The starting design was a 115-residue nanobody modelled against a cupin domain-containing protein from Niallia taxi. Each effect below came from comparing predicted complexes, so both structures and outcomes were computed rather than measured.

Target sequence: MLNIKELLKVTPINGRKYCEFLRENSMSLGIYTLGEKDLDEQLPHSEDEVYIILEGEALINIDGENKAVKEGDVIFVPAFTPHFFTRINGIFKTLVIFSPAEYTNQK

Starting nanobody: QVQLQESGGGLVQAGGSLRLSCAASGSVTNILNLTWYRQAPGKQREWVATMYFVGGTNYASSVEGRFTLSRDNAKNTVYLQMNSLKPEDTAVYYCNLVQVSGEYWGQGTQVTVSS

Modelled complex:
Amino acid sequence: MLNIKELLKVTPINGRKYCEFLRENSMSLGIYTLGEKDLDEQLPHSEDEVYIILEGEALINIDGENKAVKEGDVIFVPAFTPHFFTRINGIFKTLVIFSPAEYTNQK
Amino acid sequence: QVQLQESGGGLVQAGGSLRLSCAASGSVTNILNLTWYRQAPGKQREWVATMYFVGGTNYASSVEGRFTLSRDNAKNTVYLQMNSLKPEDTAVYYCNLVQVSGEYWGQGTQVTVSS
């Protein structure tokens, strides 16, 4: 069992911004961390994705449209949709949920 | 502040079994995952298997069905049961632990599988 307050303490490891902590056939979960100087270069994912913002503020660009996001916001991104975070203020941390598990539908 | 000690390596004939242990000590808190990697001389390090402490395991295709992860939470130890060993499994096996506070590596244990 993990607590969100403990997940807030997760830090990038050797430049790796994403830390997966749960993986089943039906879903995978991880923590994604970005700082002000990070470029979010993620590619569209093959699975539906939910972000739950745990700390900080940013813009999310979803298919060309920017939206402000902050702690407590929940964002759905459909499979194969280009998206990225920008305008990071300080440290930005988000819970990421894929369903099914990340890469399950990758062709 | 976390130390990992691998053990259980050695010399075994093809078809045999070994059980590796990765024991964690020190400031062990909320573990996210523990991964076994292996590296043969002159090769890049290869992912073997990951245990996710909230739930789930994942195995490289080359070992699936032959290797099994298990754990003993009372001893802060994760085991890699290696069955039906092949010469190509010969490598130094490293455990890697990711917890909320950081990433830790063991020093490795040699596994040698003779034909």

Numbering runs sequentially along each chain, without an antibody scheme. The nanobody sat against a target strand running from C19 to E24, with the target's N-terminus, a short helix and a loop alongside. In CDR1, L32 packed on target L2, C19 and F21, N33 hydrogen bonded to the backbone of target E20, and N30 touched target L2 and hydrogen bonded to E6.

CDR2 followed the strand. Its Y52 lay across target E20, F21, L22 and R23 and hydrogen bonded to E20, while V54 touched target L2, F21 and L22. The backbones of G55 and G56 bonded to target R23 and E24, respectively, and N58 rested on R23. In CDR3, V98 met target I13, V100 met target E6, K9 and V10, and E103 reached target I13, N14 and R16. This design was the first template, the name used here for the best design so far, on which each trial was built.

Trial 1 combined Y to F at position 52 with E to I at position 103. Against the template, the variant lost heavily on predicted affinity. The mutations removed the hydroxyl of Y52, its likely link to target E20, and the carboxylate of E103, which had a hydrogen bond to target N14 and a salt bridge to R16. No reliable pose emerged, and the pair alone could not show how the loss was divided.

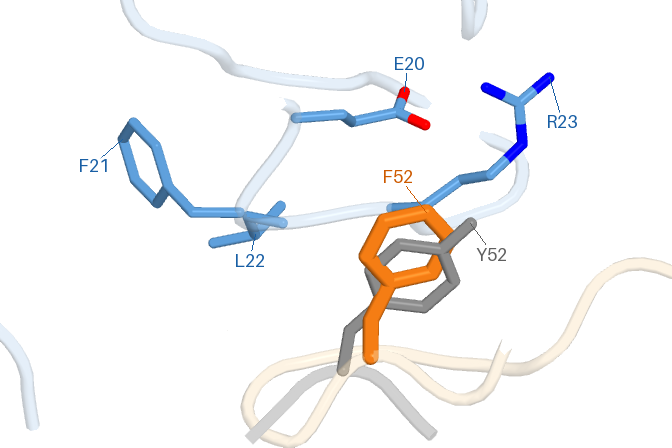
Y to F at position 52 beside target E20, F21, L22 and R23, with the old side chain gray, the new one orange and target residues blue. Throughout, dashed lines are the polar contacts of just the one model drawn; some don't hold up in repeat predictions, and the text doesn't count them.

Trial 2 tested Y to F at position 52 alone. In simulations of the complex, this variant was predicted to bind less favorably than the template. Phenylalanine retains the ring that had covered the target strand, but its side chain cannot hydrogen bond to E20. The pose was uncertain, though the result suggested that the hydroxyl mattered. The larger loss in trial 1 implied an added cost from isoleucine at position 103, at least in that combination.

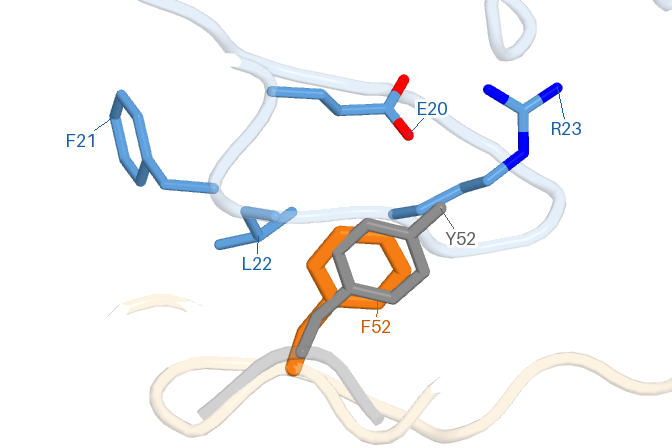
Y to F at position 52, with target E20 through R23.

Trial 3 introduced Y to T at position 52, and the binder was expected to bind far less tightly. Threonine has a hydroxyl, but holds it close to the backbone and offers little surface in place of the ring. With no dependable model of the complex, the likeliest reading was that it could neither reach target E20 nor cover the neighboring strand.

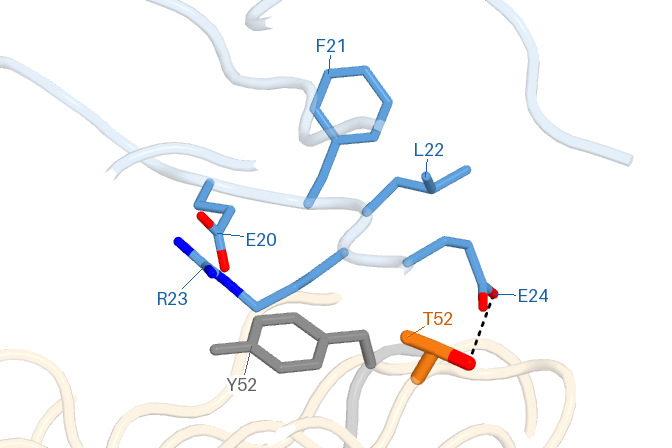
Y to T at position 52, with target E20 through E24.

In trial 4, the binder carried W in place of L at position 32 and fell far short of the template in predicted binding. L32 in CDR1 had occupied a hydrophobic patch formed by target L2, C19 and F21. Tryptophan is also hydrophobic, but its large, rigid ring system may not have fitted there. The variant could not be placed on the target with confidence.

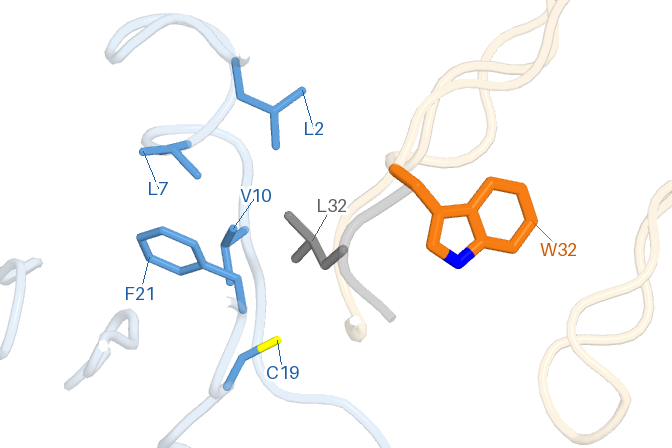
L to W at position 32, near target L2, L7, V10, C19 and F21.

Trial 5 paired L to R at position 32 with T to R at position 57. The variant lost to the template by a wide margin on computed affinity. The first mutation brought a charge to the hydrophobic patch, while the second replaced a CDR2 residue that had only grazed target R23. Either could have been unfavorable, through burial of a charge or repulsion between arginines, and the unsettled pose did not distinguish them.

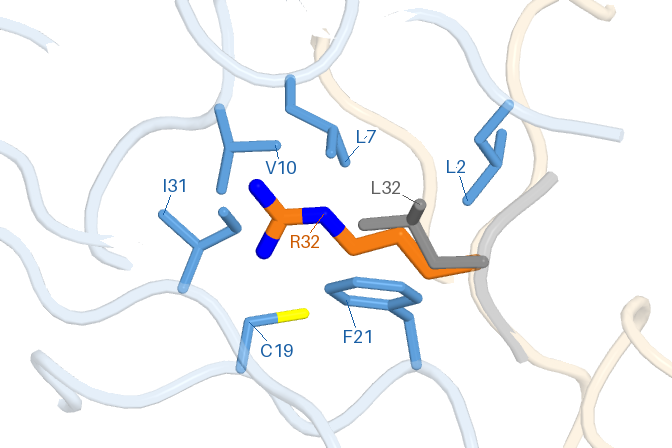
L to R at position 32, laid onto the earlier design's pose, with target L2, L7, V10, C19, F21 and I31.

Trial 6 combined Y to F at position 52 with F to V at position 53. The variant was predicted to bind less favorably than the template. Binder F53 had made only marginal contact with target F21, and the double mutant gave no trustworthy pose. Because the mutation at position 52 had produced a comparable loss alone, there was no clear evidence for a separate effect of valine.

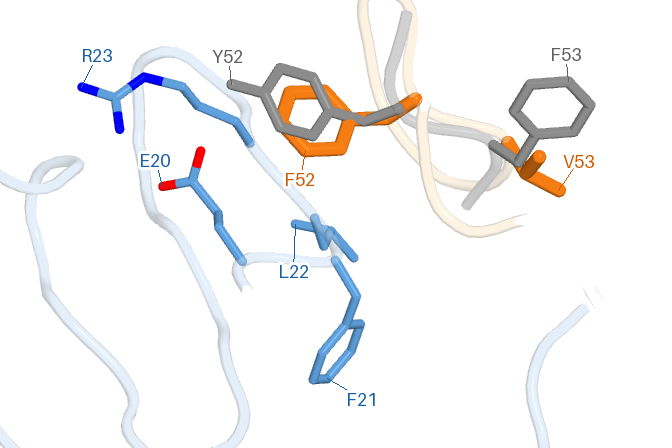
Y to F at position 52 and F to V at position 53, with target E20 through R23.

Trial 7 isolated L to R at position 32, with which the binder was expected to bind much less tightly. Again the model found no convincing arrangement. This mutation was therefore enough to account for a loss like that in trial 5, probably because target L2, C19 and F21 offered nothing to compensate for a buried charge. The effect of arginine at position 57 remained unknown.

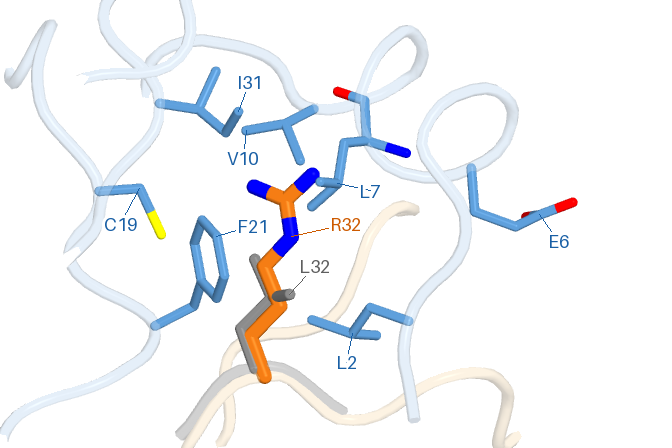
L to R at position 32, overlaid on the earlier design's pose, with target L2, E6, L7, V10, C19, F21 and I31.

In trial 8, the binder carrying V to L at position 54 outperformed the template in predicted binding. Valine had touched target L2, F21 and L22, whereas leucine kept only L22. However, the neighboring binder F53 now packed on target M1 and L2 and formed a backbone hydrogen bond with F21. Binder N30 lost its contact with target E6, and G55 lost its backbone bond to target R23. The gain seemed to come from a resettling of CDR2 along the strand, perhaps eased by removing valine's branch next to the backbone. This variant became the template.

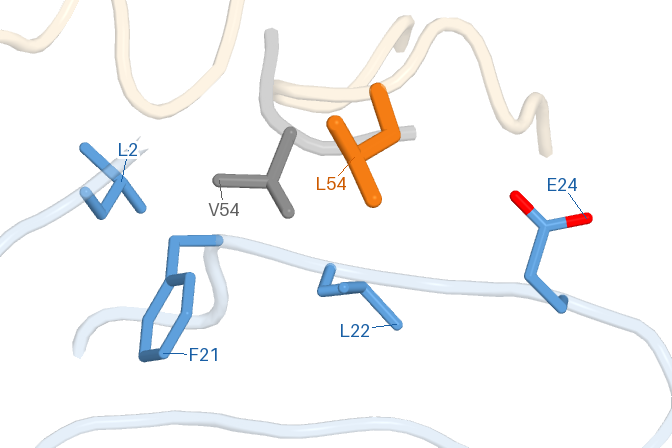
V to L at position 54, with target L2, F21, L22 and E24.

Trial 9 made the mutation L to N at position 32. Against the new template, the variant lost substantially on predicted affinity and had no well-defined pose. Asparagine is close to leucine in size and shape, but its amide is polar. The result suggested that the patch around target C19 and F21 required nonpolar character as well as a suitable volume.

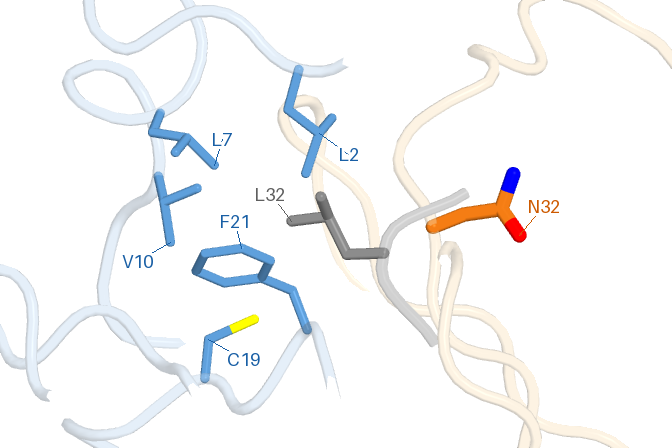
L to N at position 32, laid onto the earlier design's pose, with target L2, L7, V10, C19 and F21.

Trial 10 combined L to F at position 32 with V to L at position 100. In simulations, the variant's predicted binding was far less favorable than the template's. Both mutations enlarged a hydrophobic side chain, one at the L2, C19 and F21 patch and the other against E6 and K9 of the target helix. Crowding at position 32 would agree with the tryptophan result, but the pose was unresolved and neither mutation was tested alone.

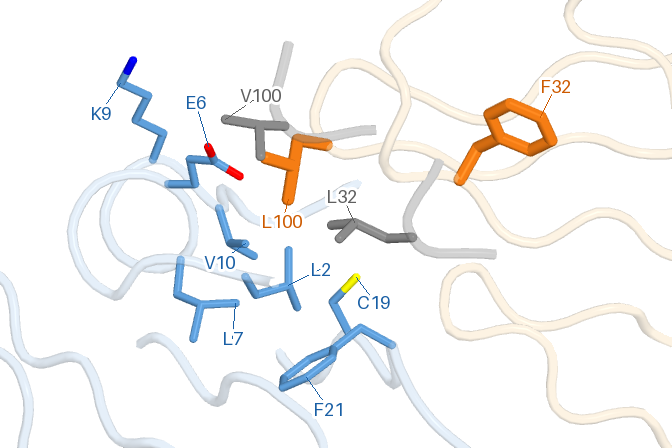
L to F at position 32 and V to L at position 100, with target L2, E6, L7, K9, V10, C19 and F21.

Trial 11 introduced F to Y at position 53, and the binder was expected to bind more tightly. Tyrosine preserved the packing on target M1 and L2 and the backbone bond to F21, and added a hydrogen bond to the backbone of M1. That bond, plausibly made by the new hydroxyl, appeared to outweigh a lost contact between binder V100 and target K9. The mutation was carried forward with L54.

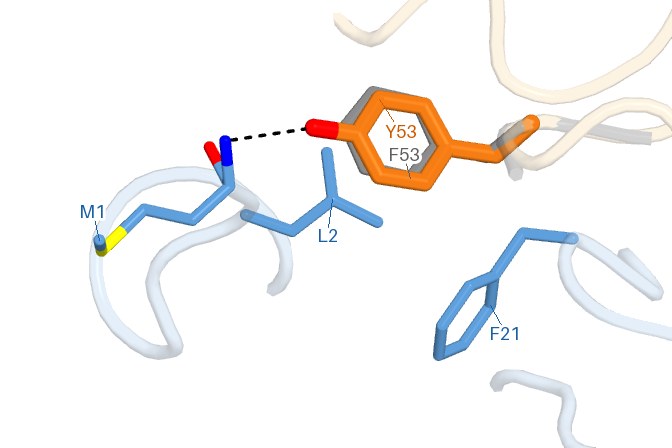
F to Y at position 53, with target M1, L2 and F21.

In trial 12, the binder carrying N to M at position 33 underperformed the template severely in predicted binding. N33 in CDR1 had hydrogen bonded to the backbone of target E20. Methionine is longer and has no amide, so it may have left that backbone group without a partner or crowded the strand. The model was too uncertain to show which.

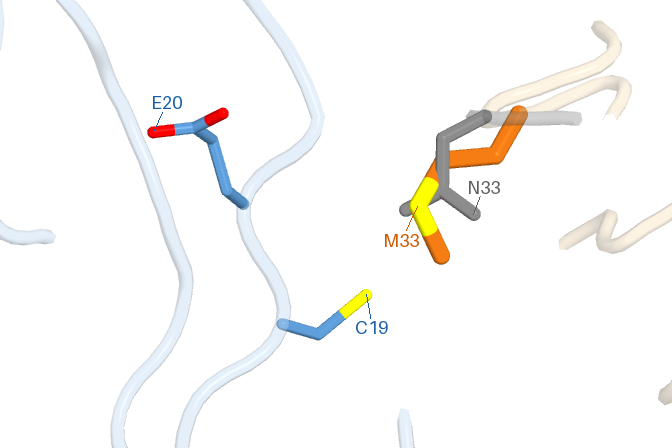
N to M at position 33, with target C19 and E20.

Trial 13 tested E to D at position 103. The variant roughly tied with the template on predicted affinity. The shorter aspartate still packed on target I13 and formed the salt bridge with R16, but no longer hydrogen bonded to N14. This suggested that the N14 bond was dispensable while the charge pair remained. The template kept E103.

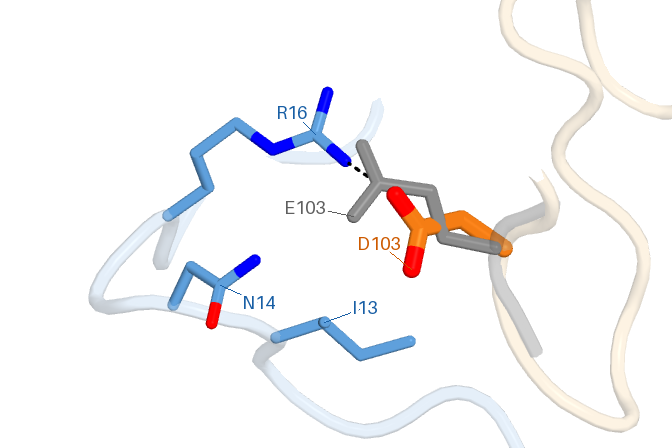
E to D at position 103, with target I13, N14 and R16.

Trial 14 introduced Y to D at position 52. The variant was computed to bind much less favorably than the template and adopted no credible pose. Aspartate gave up the ring that had covered the strand and would have brought a negative charge near target E20. Target R23 was also nearby, but apparently offered no adequate compensation.

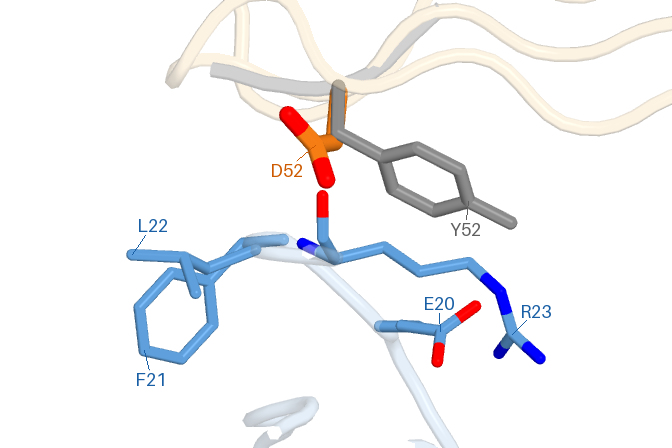
Y to D at position 52, laid onto the earlier design's pose, with target E20 through R23.

In trial 15, with N to M at position 30, the binder was expected to bind less tightly. Methionine touched target L2, as asparagine had. Elsewhere, binder V100 regained target K9, but L32 lost its contact with target L2. The longer side chain may have competed with L32 for that residue, so that added hydrophobicity in CDR1 came at the expense of existing packing.

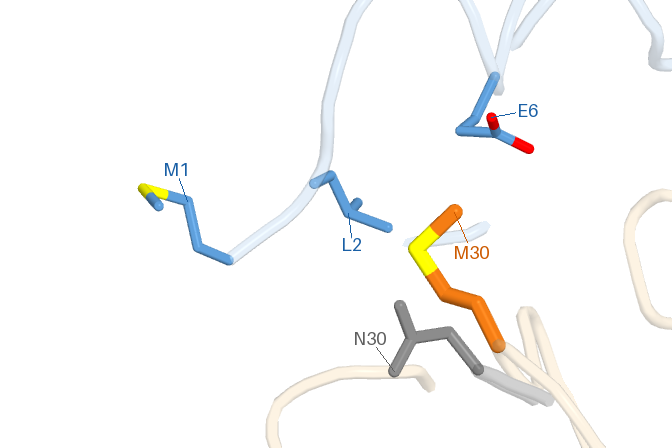
N to M at position 30, with target M1, L2 and E6.

In trial 16, the binder carried Y to E at position 52 and N to Q at position 96, and trailed the template by far in predicted binding. N96 in CDR3 had made no consistent target contact, and the variant's placement was unreliable. Glutamate, like aspartate, removed the ring and would have put an acid near target E20. It was the likelier cause, although the two mutations were not separated.

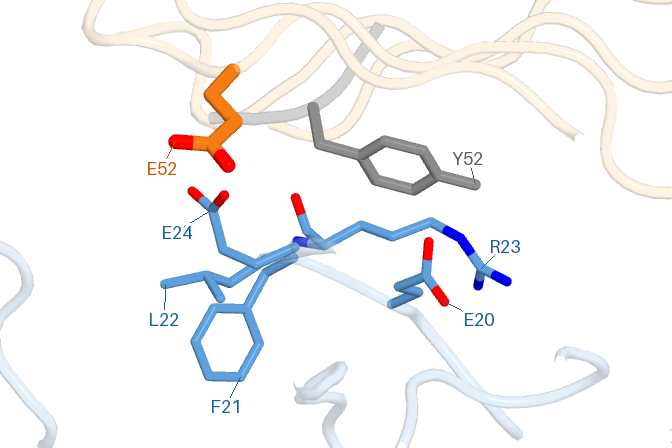
Y to E at position 52, with target E20 through E24.

Trial 17 paired Y to F at position 53 with N to G at position 96. Against the template, the variant lost on computed affinity. Phenylalanine kept the packing on target M1 and L2 and the backbone bond to F21 but lost the hydrogen bond to M1, while binder V100 regained target K9. This reversed the contact changes of trial 11, consistent with a benefit from the hydroxyl on that ring. Position 96 stayed clear of the target, though glycine there could have loosened CDR3.

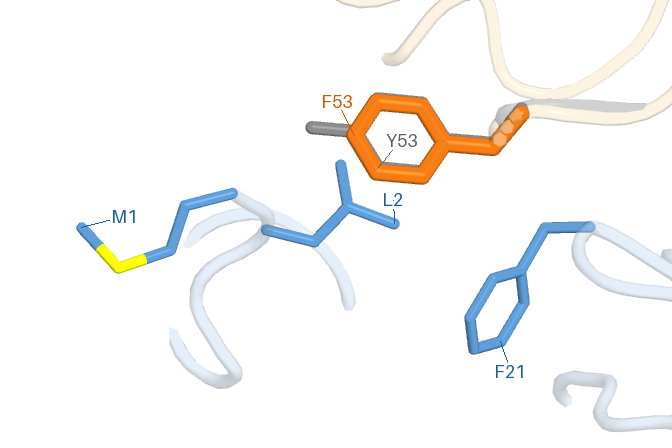
Y to F at position 53, with target M1, L2 and F21.

Trial 18 tested Y to Q at position 52. In the modelled complex, the variant was predicted to bind far less favorably than the template, and its pose was indeterminate. Glutamine is neutral and could in principle donate a hydrogen bond to target E20, but lacks a broad, flat face. Together with the other substitutions here, this suggested that the strand favored both tyrosine's ring and its hydroxyl.

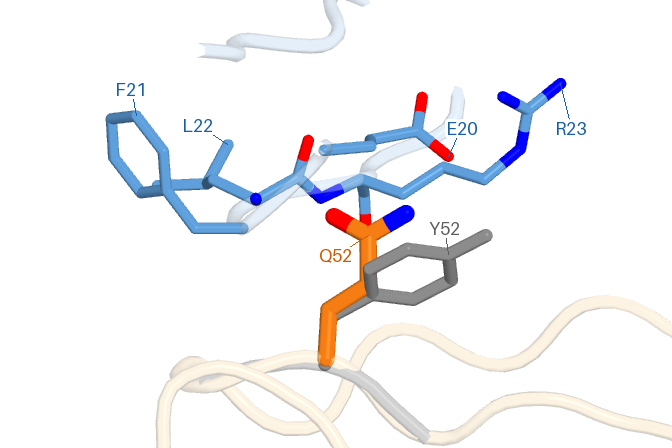
Y to Q at position 52, overlaid on the earlier design's pose, with target E20 through R23.

Trial 19 combined Y to G at position 53 with Q to M at position 99, and the binder was expected to bind more tightly. Glycine gave up the packing on target M1 and L2 and the hydrogen bond to M1, but kept the backbone bond to F21. Binder L54 gained packing on target M1 and F21 and its own backbone bond to F21. Binder N30 lost target L2, and V98 lost target I13. Removing the ring may have let CDR2 lie closer to the strand, with L54 taking over its packing role. Position 99 in CDR3 had no persistent target contact before or after, but an indirect contribution could not be excluded. Both mutations were retained.

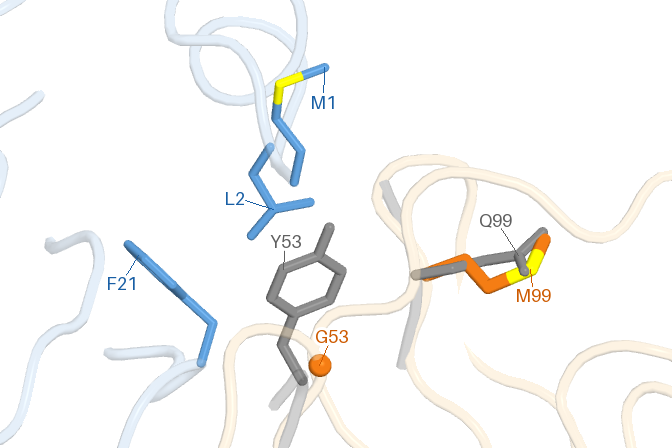
Y to G at position 53 and Q to M at position 99, with target M1, L2 and F21.

The trial 19 variant was the best design overall. It differed from the start by F to G at position 53, V to L at position 54 and Q to M at position 99. Its predicted binding was far better than that of the starting design, and its interface was modelled with moderate confidence.

Final nanobody: QVQLQESGGGLVQAGGSLRLSCAASGSVTNILNLTWYRQAPGKQREWVATMYGLGGTNYASSVEGRFTLSRDNAKNTVYLQMNSLKPEDTAVYYCNLVMVSGEYWGQGTQVTVSS

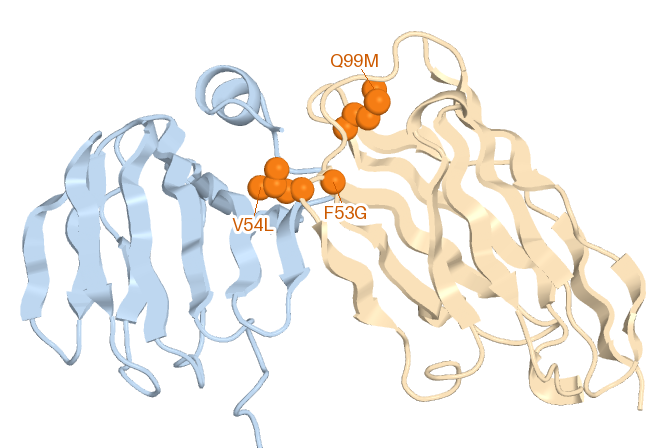
The whole final complex, with the target pale blue, the binder pale orange and side chains that differ from the start as orange spheres.

The predictions favored a binder anchored on the target strand by three residues. These were a leucine at position 32 against target L2, C19 and F21, an asparagine at position 33 bonded to the E20 backbone, and a tyrosine at position 52 covering the strand and bonding to E20. Beside them, the models favored a CDR2 whose backbone paired with target F21 and R23, with leucine at position 54 on target M1, L2, F21 and L22. At position 53, tyrosine was preferred to phenylalanine, and glycine did better still in the company of M99. At position 103, either acidic residue served opposite target R16. The mutations to avoid, by these predictions, were bulky, polar or charged residues at position 32, any of the tested replacements for Y52, and methionine at position 30 or 33.